# Mutating a minibinder against the NOD2 NACHT domain

Target, from the NACHT domain of rabbit nucleotide-binding oligomerization domain-containing protein 2 (NOD2): DTVLVVGEAGSGKSTLLQQVHLLWATGQDFQEFLFVFPFSCRQLQCVARPLSVMTLLFEHCCWPDVGQQDVFQFLLDHPDRILLTFDGFDEFKFKFTDHERHCSPTDPTSVQTLLFNLLQGNLLKNARKVLTSRPDA

Starting minibinder, 67 residues: MTTAEAIKIIDEITEEVRRRGGKHSLKDLRHLKESKQELEDDPSANPNVVIYMIKNFLQIRRMLLGN

The site combines a target strand (Phe35 to Pro38), the loop from Cys61 to Gly67, and helices bearing His21, Trp24, Phe58 and Phe74. The binder lays its third helix across this largely nonpolar surface. All structures and effects here come from computational prediction, with no measurement of binding. Each mutant is made from, and compared with, the incumbent, the best design so far.

## H24F, Q37R, N48Y and Y52F

Together, H24F, Q37R, N48Y and Y52F leave predicted binding essentially unchanged. Binder Tyr48 trades a hydrogen bond to target Asp70 for packing against Val66, Gly67 and Asp70. Binder Phe52 keeps the tyrosine's pocket but, lacking a hydroxyl, loses the bond to the target Cys62 backbone. The other two make little or no contact. Gains and losses may cancel, and the incumbent stays.

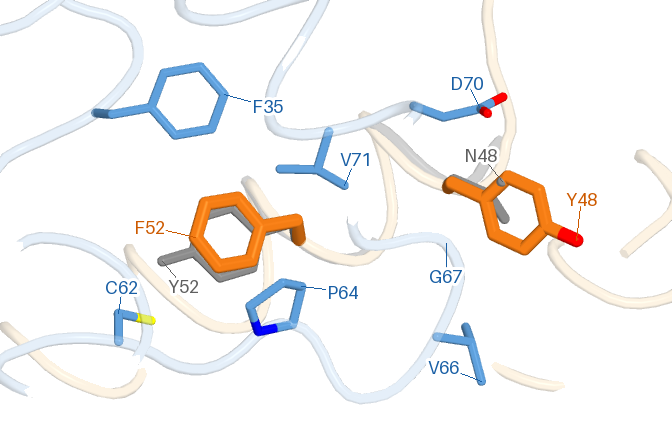
Y52F and N48Y near target Phe35, Cys62, Val66 and Asp70, with old side chains gray, new ones orange and target residues blue. Here and below, any dashes link polar atoms that lie close in one sampled model; the text counts only contacts that most of the models share.

## N46D and M63A

The pair N46D and M63A is predicted to be tolerated, but is not kept. Binder Ala63 cannot reach target His21 and Pro38 as methionine does, and the new loop aspartate puts a like charge beside target Asp70. Both look costly, so these contacts may matter little, or new packing on target Cys61 and Leu22 may compensate.

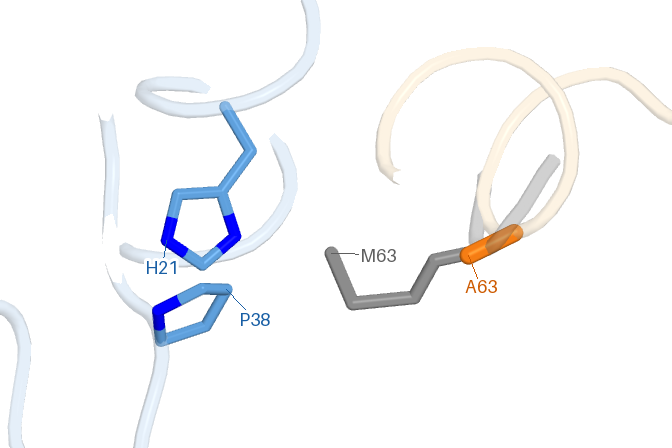
M63A beside target His21 and Pro38.

## I60T

I60T alone reduces predicted binding. Binder Ile60 sits against target Trp24, Val36 and Pro38; threonine gives up Val36 and hydrogen-bonds to target His60. The polar bond apparently does not repay the lost hydrophobic packing.

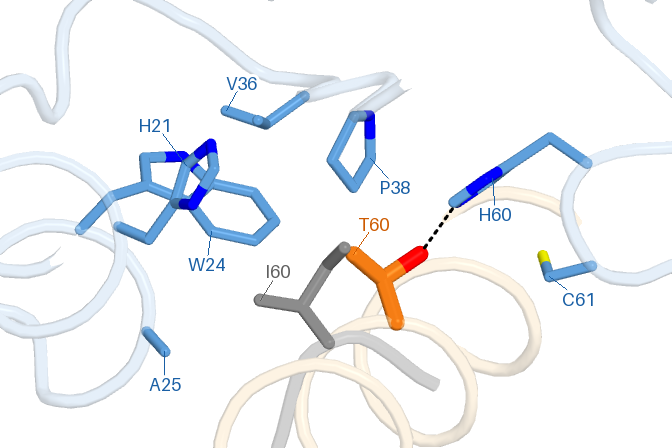
I60T among target Trp24, Val36, Pro38 and His60.

## K27Y and I60W

K27Y with I60W is predicted to be damaging. Binder Tyr27, on helix 2, meets target Thr26. The tryptophan exchanges target Trp24 for His21, while binder Met63 loses both its partners. Crowding by the indole is plausible, though the mutations are not separated.

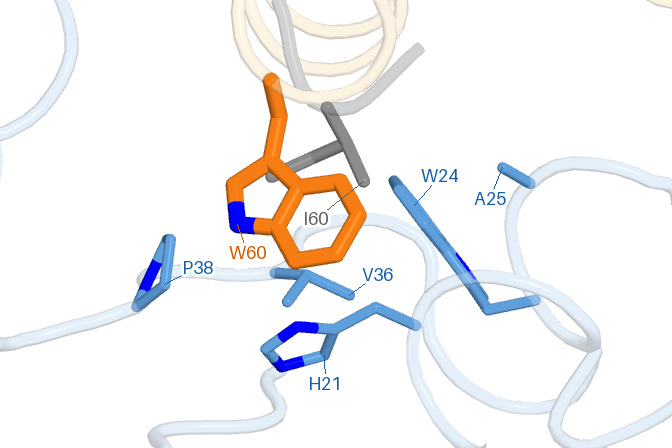
I60W among target His21, Trp24, Val36 and Pro38.

## K27E and N48Y

With K27E and N48Y, predicted binding is slightly improved, and both are carried forward. Binder Tyr48 again covers target Val66, Gly67 and Asp70, while Glu27 on the binder has no lasting contact. The ring's broader surface may help, but it brought no net gain in its earlier combination, and the charge reversal could contribute.

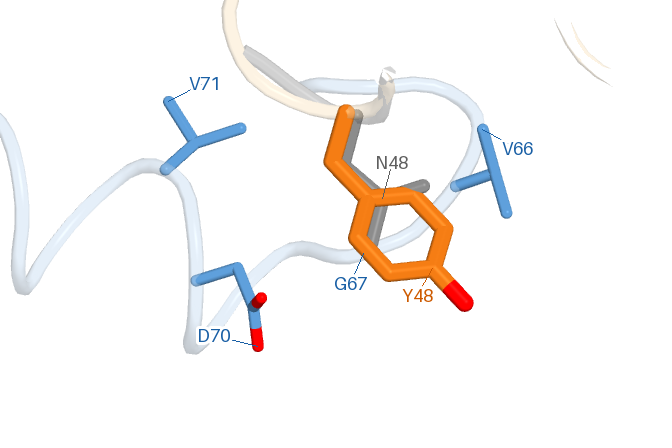
N48Y beside target Val66, Gly67 and Asp70.

## L65A

L65A is predicted to be slightly advantageous and joins the incumbent. Neither side chain, near the end of binder helix 3, holds a contact with the target, so the interface offers no explanation.

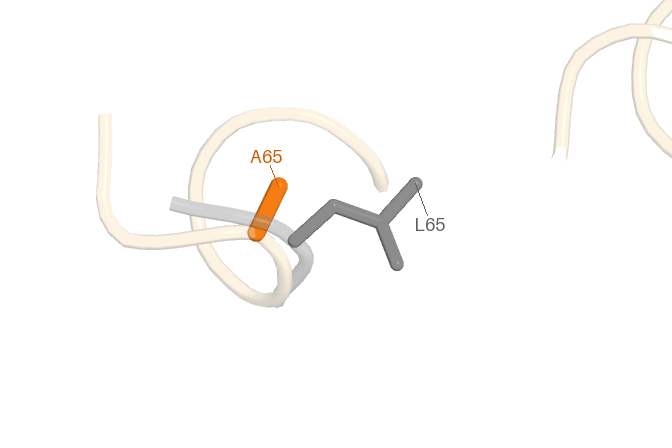
L65A, with no target residue near enough to draw.

## H24F, S25A, E38H and Y52F

Predicted binding is reduced by H24F, S25A, E38H and Y52F. Binder Phe24 only grazes the target, and positions 25 and 38 on helix 2 stay out of contact. Binder Phe52 keeps its packing without the hydrogen bond, and Lys55 loses packing against target Asp65. No single mutation can be blamed.

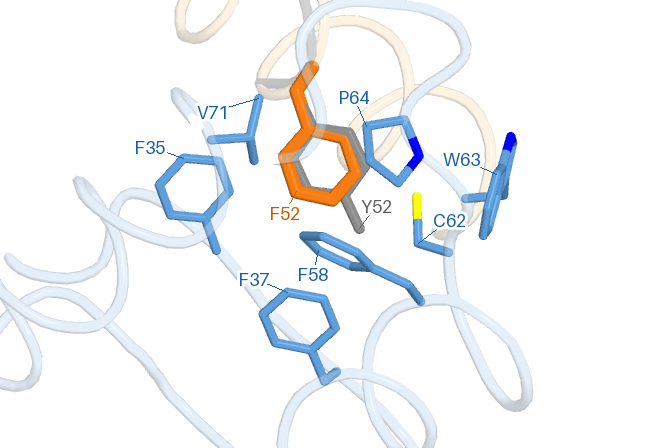
Y52F among target Phe35, Phe37, Phe58, Cys62 and Trp63.

## R19K, Y48N, Y52F and M53R

The set R19K, Y48N, Y52F and M53R is predicted to be damaging. Binder position 19 makes no contact, but Asn48 surrenders the ring's packing, and Arg53 loses target Leu34 while bringing charge against Phe35. Binder positions 52 and 55 also lose their hydrogen bonds to the target loop backbone. Any of these losses could contribute.

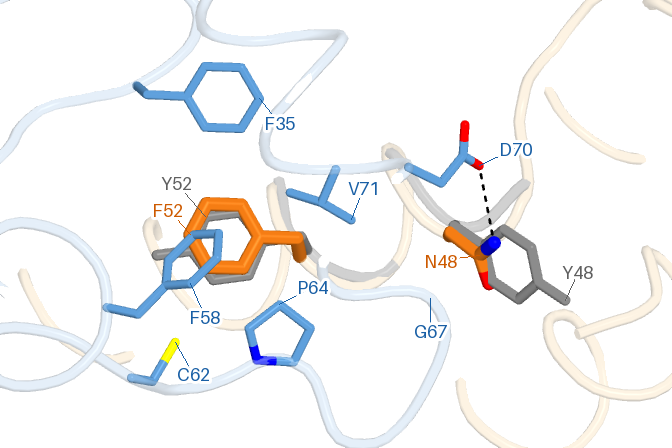
Y52F and Y48N near target Phe35, Cys62, Gly67 and Asp70.

## V49E

V49E greatly reduces predicted binding. Binder Val49 rests on target Phe74, whereas the glutamate mutant cannot be placed with confidence. The likely problem is the cost of burying a carboxylate against an aromatic ring.

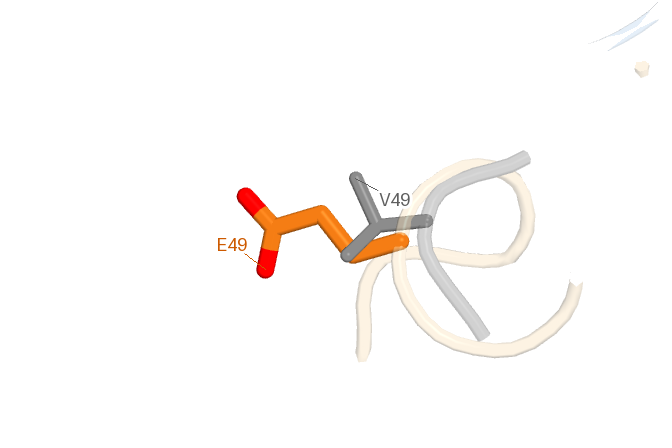
V49E, with the old binder laid onto the new pose and no target residue near enough to draw.

## E16R, Y52F, R61T and R62K

E16R, Y52F, R61T and R62K improve predicted binding, and all four enter the incumbent. Binder Phe52 retains the pocket formed by target Phe35, Phe37, Phe58, Cys62, Trp63, Pro64 and Val71. Binder Thr61 largely withdraws from target Ala25, positions 16 and 62 remain out of contact, and binder Glu27 now meets target Thr26. These contacts hardly explain the gain. Y52F also occurs in tolerated and damaging mutants, so I infer only that the hydroxyl can be spared here.

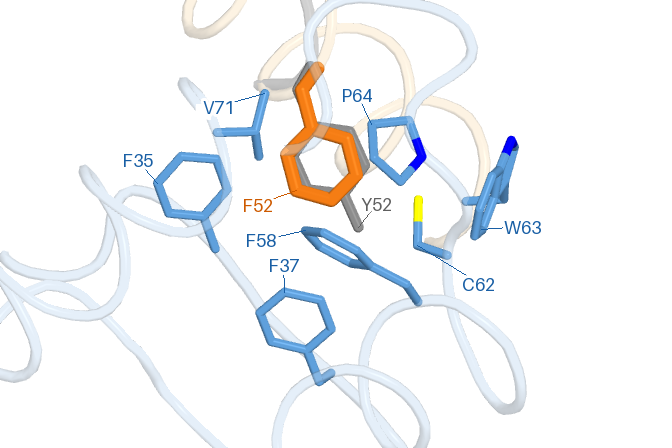
Y52F surrounded by target Phe35, Phe37, Phe58, Pro64 and Val71.

## E27S and N56F

Combining E27S and N56F is predicted to be damaging. Binder Ser27 merely brushes the target. Binder Phe56 touches more residues than asparagine, including target Trp24 and Phe37, but forfeits the hydrogen bond to the Val36 backbone; binder Lys55 also loses its bond to target Trp63. Extra packing seems a poor substitute for these bonds, although the serine may share responsibility.

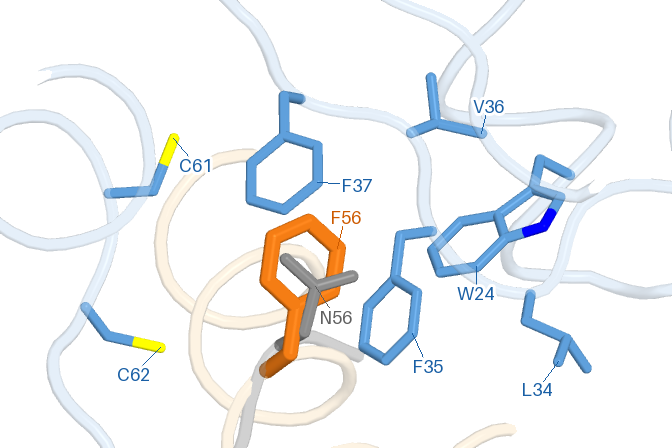
N56F beside target Trp24, Phe35, Val36 and Phe37.

## M53V

M53V is predicted to be tolerated, and the incumbent keeps its methionine. Valine reaches the same target residues, Leu34 and Phe35, suggesting that a smaller hydrophobic side chain suffices.

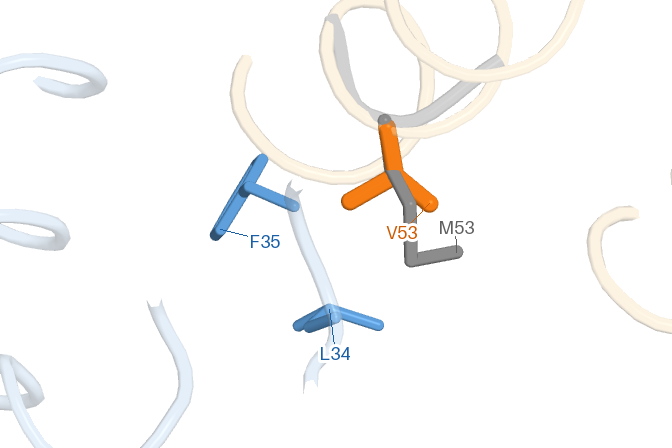
M53V against target Leu34 and Phe35.

## F52T

F52T is predicted to be severely damaging. The binder adopts another pose, with Thr52 out of the aromatic pocket and beside target His21, Trp24, Val36 and Pro38. A small polar side chain presumably cannot fill the space, which argues that the ring anchors the helix.

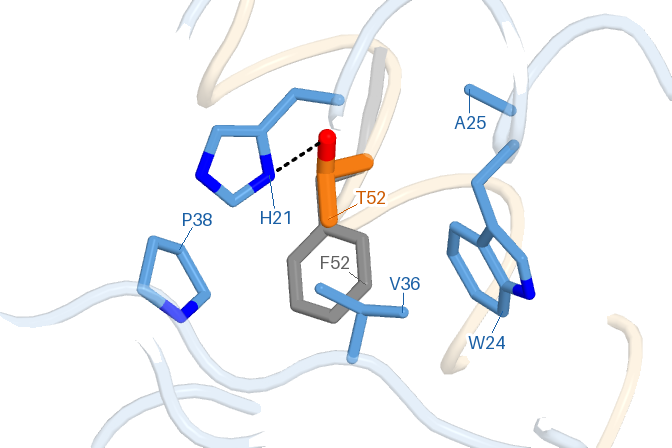
F52T near target His21, Trp24, Val36 and Pro38, with the old binder laid onto the new pose.

## H24W, V49D, I60Y and M63Q

With H24W, V49D, I60Y and M63Q, predicted binding is greatly reduced. The pose changes: binder Tyr60 takes over much of the pocket that held binder Phe52, and the new tryptophan meets target Val66. Target Phe74 now touches binder Gln63, leaving Asp49 without a partner. Charge at 49 and bulk at 60 are both suspects, given the earlier mutants.

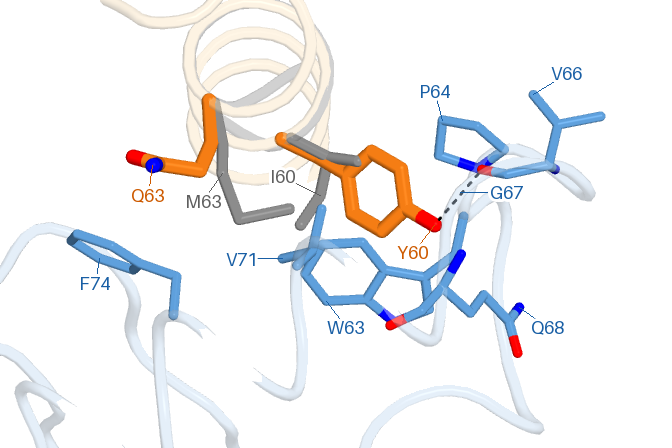
I60Y and M63Q near target Trp63, Pro64, Gln68 and Phe74, with the old binder laid onto the new pose.

## F52Y, M53Q, F57M and L64Y

F52Y, M53Q, F57M and L64Y together reduce predicted binding. Binder Tyr52, Gln53 and Tyr64 add hydrogen bonds to target Cys62, Leu34 and His21 respectively, and binder Met57 keeps the phenylalanine's partners. However, binder Asn46 and Lys55 lose their bonds to target Asp70 and Trp63. The new polar groups may not recover the cost of shedding water, though no mutation is isolated.

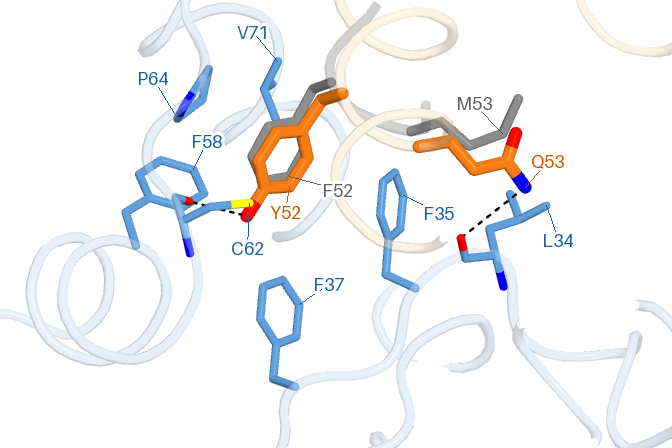
F52Y and M53Q near target Leu34, Phe35, Phe58 and Cys62.

## The resulting design

The best design carries E16R, K27E, N48Y, Y52F, R61T, R62K and L65A. Its predicted binding is greatly improved over the start, and its interface is modelled with confidence.

Final sequence: MTTAEAIKIIDEITERVRRRGGKHSLEDLRHLKESKQELEDDPSANPYVVIFMIKNFLQITKMLAGN

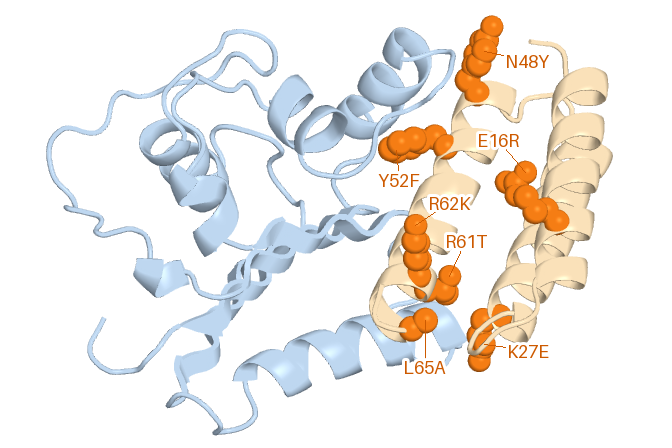
The whole final complex, target pale blue and binder pale orange, with side chains that differ from the start as orange spheres.

## What this target wants

The predictions favor a helix with a well-fitted hydrophobic face. Single mutations make the clearest case for an aromatic ring at binder position 52, valine at 49 against target Phe74, and isoleucine at 60 against target Trp24, Val36 and Pro38. Binder position 53 accepts methionine or valine, and tyrosine at 48 may help. Binder Phe57 and Leu64 extend the face, while Met63 appears less important.

The favored designs also keep binder Lys55, Asn56 and Gln59 hydrogen-bonded to the target backbone at Trp63, Val36 and Cys61, with the lysine forming a salt bridge to target Asp65. The predictions argue against negative charge at binder position 49, a small polar residue at 52, and polarity or, less certainly, bulk at 60. They also discourage adding contacts at the expense of those backbone bonds.